Student: The target is a DUF1127 domain-containing protein from Rhodobacterales: MTATRSHSRLDVFLEAGRRFLQQKRADAQEAIARYKVYSATKAELSSLSDRSLRDLGIPRSSIRRLALEAAYGL

The starting binder is a nanobody: QVQLVESGGGLVQAGGSLRLSCAASGYNFEILIGGWFRQAPGKEREGVAAMIISNGTTLYADSVKGRFTISRDKGKNTVYLQMDSLKPEDTATYYCAAIVLDPFGIVRFQWGQGTQVTVSS

Co-folded model of the target and the binder:
């Protein structure tokens, strides 16, 4: 292995590390986006009147669970 | 900008059936929670059914349990209400309502315009 090969292998390792960090950043961005959907869905349900929630058959105690199900598919 | 459009209302005899549809029009969006309300003349608007679109969880008013079925299409942009064993008391304007997600990540609550259901004895 030549000095040129050593620099090429170092470049490959650094590029693999960069791709790994980019993947972790993308995963984090996806998780943040899903949390924002959950938070906004919870806010919309919470802002409904007691009458509207009763009309939908949604107790206020279940709003968090329903927003989680809607945002994350649970 | 996002519009929910109901269809399928009409006149039917008691004991009959109708199927209501609620379709999104306009932008590419996802229904997160879909539901149906109704309002008869001189009465308060009341909830009928709701569904969490992602997992199919359903909620029904006691007055319609066993007679009405909420469902969805696979595209997550249409919600249905199958109404069986209809009674004159079911006569009302039926409204679709939904919590929707647009392609930019914005969540909004939307109402449809309503469709008339009349059940004659």
């Amino acid at each position: 292995m030549t000095a040129t090969r050593s620099h090429s292998r170092l470049d490959v390792f650094l590029e693999a590390g960069r791709r790994f960090l980019q993947q972790k950043r993308a995963d984090a961005q996806e998780a943040i986006a899903r949390y924002k959907v959950y938070s906004a869905t919870k806010a919309e349900l919470s802002s409904l009147s007691d009458r509207s929630l009763r009309d939908l058959g949604i107790p206020r105690s279940s709003i968090r669970r329903l927003a989680l199900e809607a945002a994350y598919g649970l | 900008q996002v519009q929910l459009v109901e269809s399928g209302g009409g006149l039917v005899q008691a004991g009959g059936s109708l199927r209501l549809s609620c379709a999104a029009s306009g932008y590419n969006f996802e229904i997160l929670i879909g539901g149906w309300f109704r309002q008869a003349p001189g009465k308060e608007r009341e909830g009928v059914a709701a569904m969490i679109i992602s997992n199919g969880t359903t909620l029904y008013a006691d007055s319609v349990k066993g007679r009405f079925t909420i469902s969805r299409d696979k595209g997550k942009n249409t919600v249905y209400l199958q109404m069986d064993s209809l009674k004159p008391e079911d006569t009302a304007t039926y409204y679709c309502a939904a919590i929707v997600l647009d392609p930019f990540g914005i969540v909004r609550f939307q109402w449809g315009q309503g469709t008339q259901v009349t059940v004659s004895s």

With residues numbered sequentially along each chain, where do they meet?

Tutor: On a mostly helical surface. The binder's I33 in CDR1 and I52 in CDR2 cover a nonpolar patch around the target's L45, L66 and A70, while CDR3 lies along target residues V37 to L48. Framework residues reach the target's R51 and D55. All structures and binding effects here are computed predictions, not laboratory measurements.

Student: What happens with I52N/N55R/I99H?

Tutor: It scores far below the starting design, our first parent. Binder I52 rests on the target's L66, E69 and A70, N55 hydrogen-bonds to target E69 and L74, and CDR3's I99 meets target T41, E44 and L45. The mutant has no reliable pose, perhaps because polar groups replace two hydrophobic contacts.

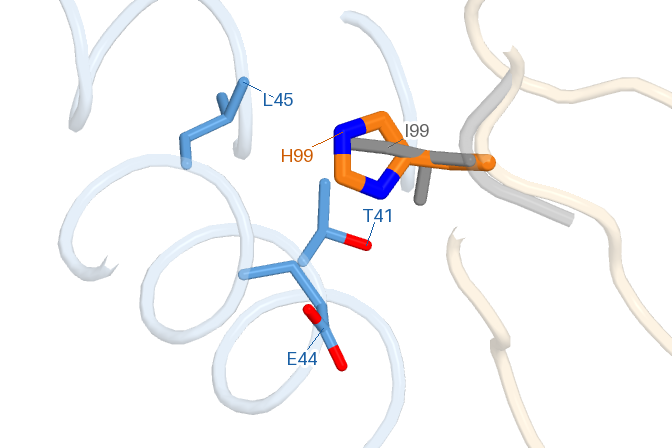
I99H overlaid on the parent's pose near target T41, E44 and L45, with the old side chain gray, the new one orange and the target blue. The close-ups each come from a single predicted structure, whose polar contacts are dashed; the text follows the consensus of the predictions, so the two can differ.

Student: And I52A/L101F?

Tutor: Far below the parent, with no dependable placement. Alanine could leave a gap at the target's L66 and A70, while phenylalanine adds bulk where CDR3's L101 touches target V37. Either could be responsible.

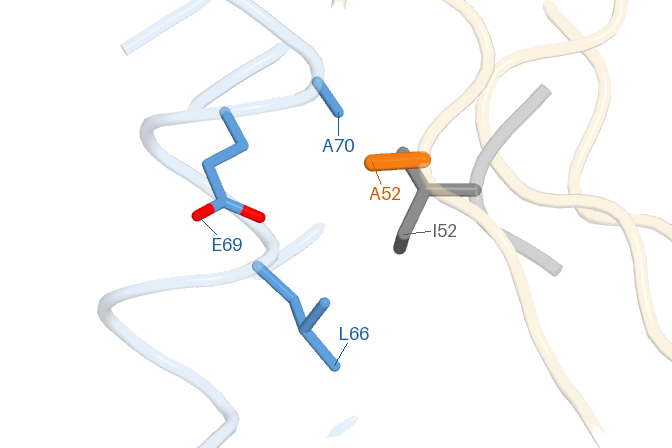
I52A beside target L66, E69 and A70.

Student: How about I33V/T57I/I99M?

Tutor: This mutant scores well below the parent, and its pose is uncertain. Binder I33 lies against the target's L45 and A70, and CDR2's T57 only grazes target E69. Shortening I33 and unbranching I99 preserves their hydrophobic character, so shape may matter too.

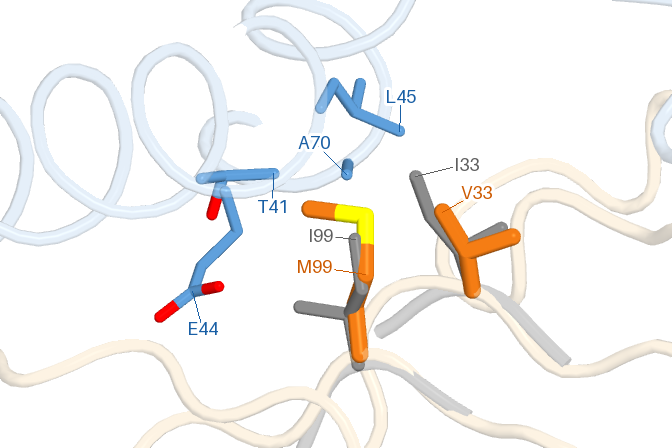
I33V and I99M overlaid on the parent's pose, with target T41, E44, L45 and A70.

Student: What does L59V/V107A do?

Tutor: The score falls far below the parent's. CDR2's L59 contacts the target's I58, and CDR3's V107 contacts target V37 and A40. Trimming both plausibly loosens the packing, though there is no trustworthy pose to confirm it.

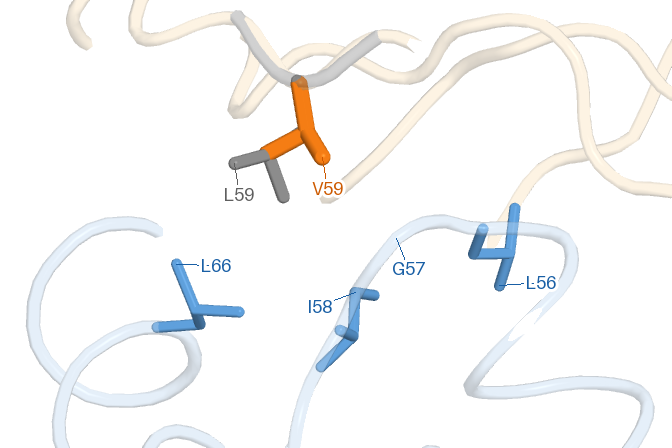
L59V overlaid on the parent's pose, with target L56, G57, I58 and L66.

Student: S54D/L101V/V107S?

Tutor: It lands far below the parent, without a settled pose. CDR2's S54 hydrogen-bonds to the backbone of target E69, and aspartate would bring negative charge near that glutamate. The other two mutations shrink the binder's cover over target V37.

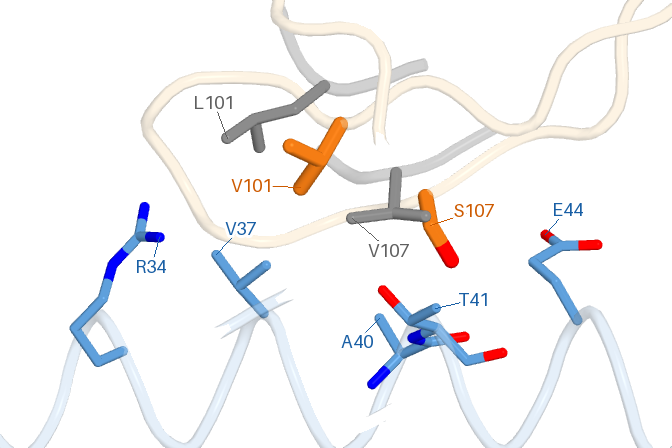
V107S and L101V overlaid on the parent's pose, with target R34, V37, A40, T41 and E44.

Student: Where does L32F/R108L come out?

Tutor: A long way below the parent. CDR1's L32 only brushes the target's V37, T41 and A70, and CDR3's R108 hardly reaches target E44. The mutant cannot be placed reliably, and such light contacts don't explain why.

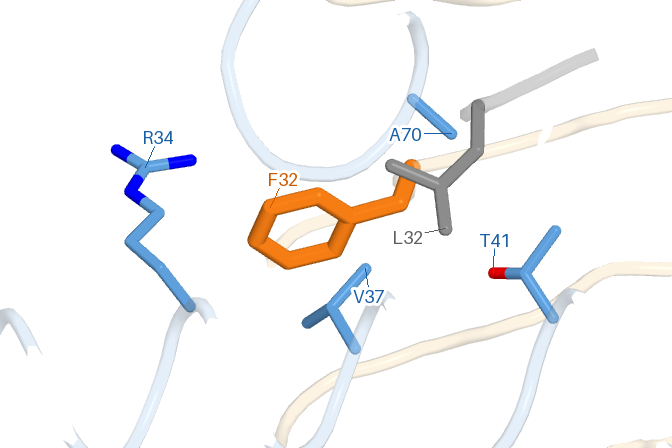
L32F with target R34, V37, T41 and A70.

Student: What about I33N/S54Y?

Tutor: It scores far below the parent, and the pose is unresolved. Asparagine would put a polar amide against the target's L45 and A70, while tyrosine swaps the binder's small hydrogen-bonding serine for a bulky ring. Both are plausible costs.

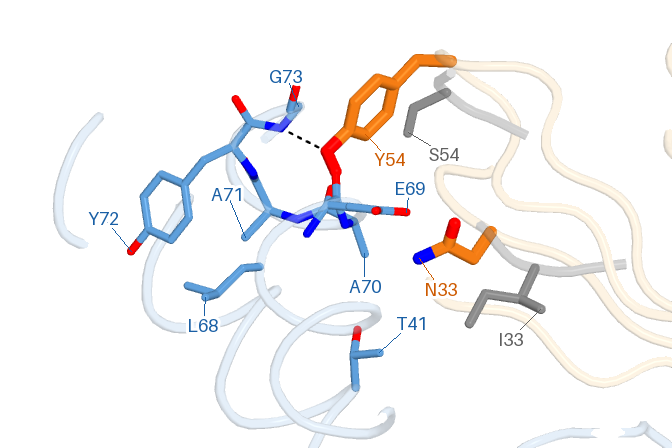
S54Y and I33N with target T41 and L68 through G73.

Student: And N28T/T57R?

Tutor: This one scores above the parent and replaces it. Where threonine grazed the target's E69, binder R57 forms a salt bridge, despite the like charge of target R65 nearby. CDR1's position 28 has no lasting contact before or after, so the bridge is the likelier cause, though it isn't isolated.

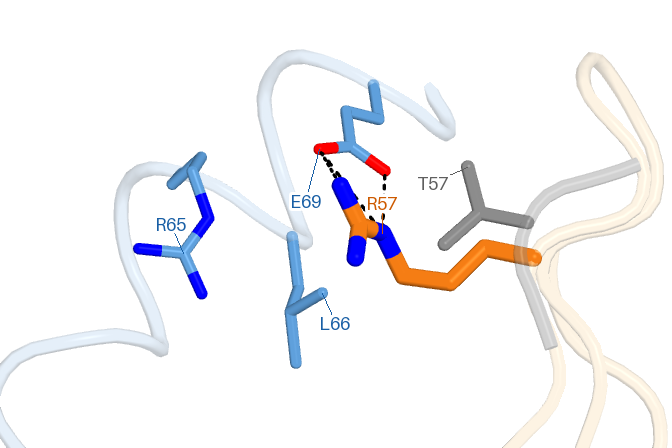
T57R with target R65, L66 and E69.

Student: How does I33L/L101I fare?

Tutor: Far below the new parent, with no convincing pose. Both mutations only move a side-chain branch, at the binder's contacts with target L45 and A70 and with target V37. I infer that at least one spot needs a particular shape.

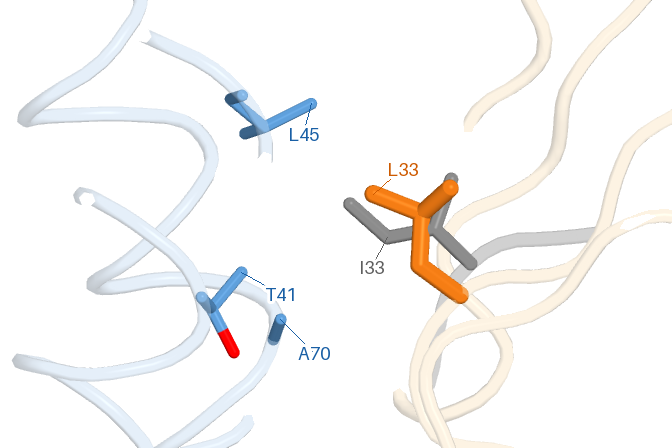
I33L with target T41, L45 and A70.

Student: I52K/I99T?

Tutor: Its score sits far below the parent's, and its placement is unclear. Binder K52 might reach the target's E69, but would bring charge onto target L66 and A70. Threonine at 99 also offers target L45 less nonpolar surface.

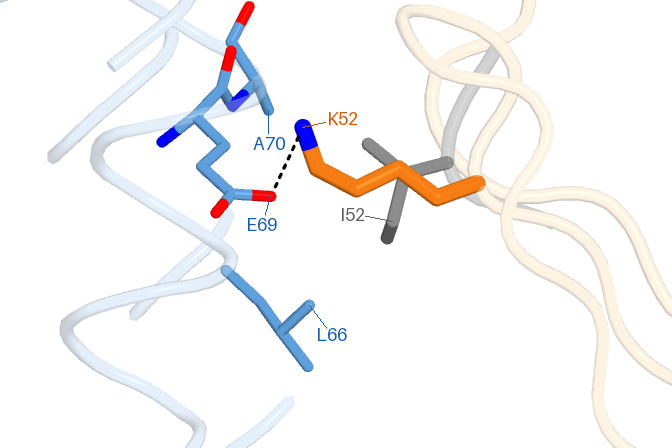
I52K with target L66, E69 and A70.

Student: What comes of S54A/P103E?

Tutor: It scores above the parent, and both mutations carry forward. Binder A54 gives up serine's hydrogen bond and just skims the target's E69, A70 and G73. CDR3's position 103 makes no persistent contact either way. That bond appears dispensable, but the contacts don't explain the gain.

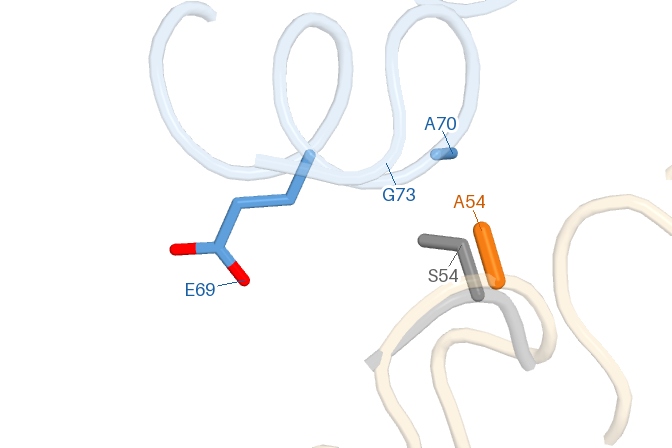
S54A with target E69, A70 and G73.

Student: And L32F/A54R?

Tutor: The mutant comes in far below the parent. Binder F32 touches the target's V37, as L32 now does. R54 lies against target Y72 and G73 but approaches the positive R34, which may repel it. The binder's A61 gains packing and a backbone hydrogen bond with target D55, while G47 loses its bond there and L101 loses target V37, suggesting a shifted fit.

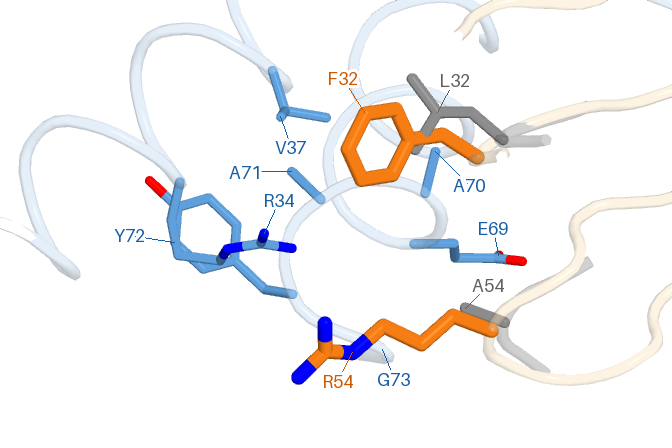
A54R and L32F with target R34, V37 and E69 through G73.

Student: What about L32E/R57K/L59Y?

Tutor: That scores far below the parent and yields no credible pose. Glutamate would put charge against the target's V37, and tyrosine might crowd target I58. Lysine stays positive but may not reproduce arginine's bridge to target E69.

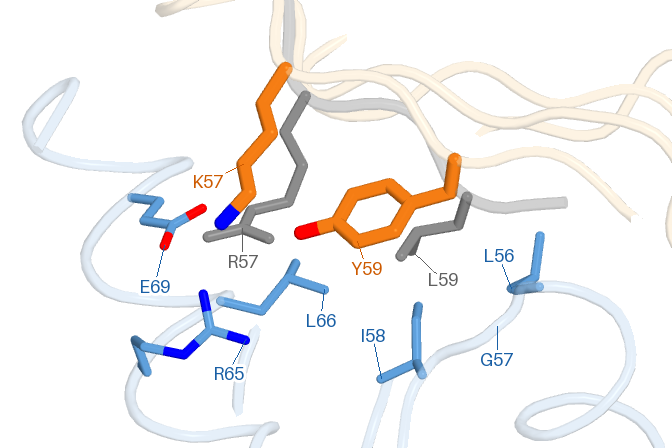
R57K and L59Y with target L56, G57, I58, R65, L66 and E69.

Student: F29S/V100A/F109M?

Tutor: It scores above the parent and takes its place. CDR3's M109 keeps phenylalanine's packing on the target's E44 and L48 and adds a backbone hydrogen bond to that E44. Binder L32 also gains target A70. Binder positions 29 and 100 have no consistent contact before or after. Flexible methionine may let the loop settle, but the three share the credit.

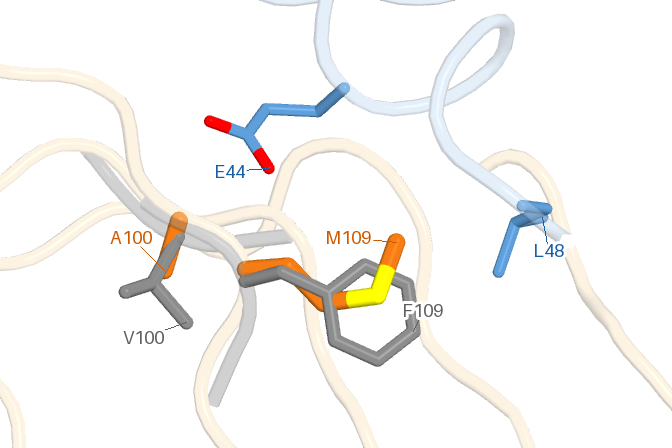
F109M and V100A with target E44 and L48.

Student: How does E30D/R57L/L101V do?

Tutor: Far below the parent. CDR1's E30 forms a salt bridge with the target's R34, which the shorter aspartate loses. Binder L57 gives up the bridge to target E69 and only brushes it and L66, and V101 no longer holds target V37. Together these losses probably explain the drop.

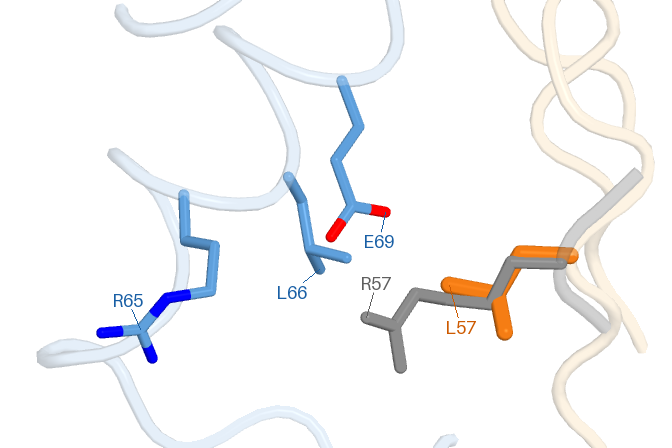
R57L with target R65, L66 and E69.

Student: And E30Q/I99F?

Tutor: It scores far below the parent, with no reliable pose. Glutamine lacks the charge that pairs with the target's R34, and phenylalanine may be too bulky beside target T41, E44 and L45.

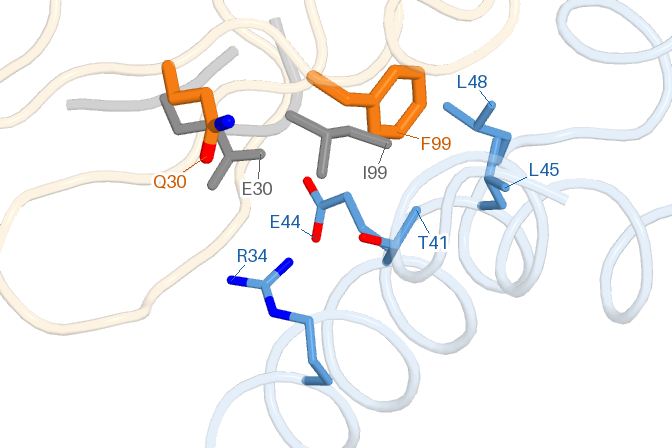
I99F and E30Q with target R34, T41, E44, L45 and L48.

Student: Which design is best overall?

Tutor: The one carrying N28T/F29S/S54A/T57R/V100A/P103E/F109M. It scores far above the start and has a confidently predicted interface: QVQLVESGGGLVQAGGSLRLSCAASGYTSEILIGGWFRQAPGKEREGVAAMIIANGRTLYADSVKGRFTISRDKGKNTVYLQMDSLKPEDTATYYCAAIALDEFGIVRMQWGQGTQVTVSS

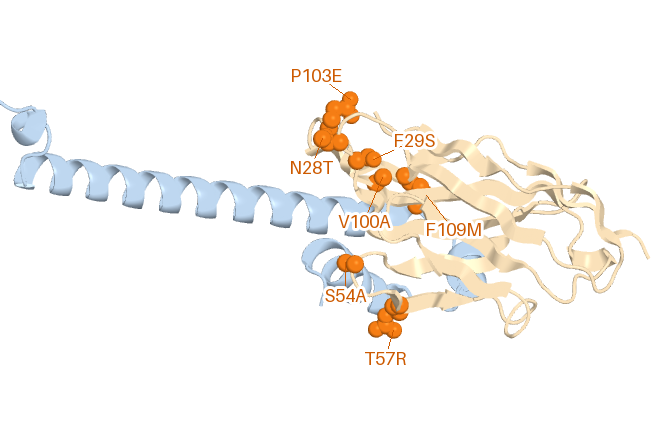
The whole final complex, with the target pale blue, the binder pale orange and side chains that differ from the start as orange spheres.

Student: So what does this target want from a binder?

Tutor: The predictions favor a closely fitted hydrophobic center. The binder's I33, I52 and I99 cover the target's T41, L45, L66 and A70. Binder L32, L101 and V107 gather around target V37, A50 and L59 meet target L56 and I58, and M109 lies on target E44 and L48.

Around that center, they favor complementary charges: binder E30 with target R34, binder R57 with target E69, and framework E44 and E46 with target R51. Hydrogen bonds run from binder N55 to target E69 and from the backbone of binder G47 to target D55. A small residue seems to suit binder position 54.

They disfavor polar, smaller or reshaped replacements in the center, bulk or charge at 54, and losing the salt bridges. Every mutant changes several residues, so each single-position preference remains an inference.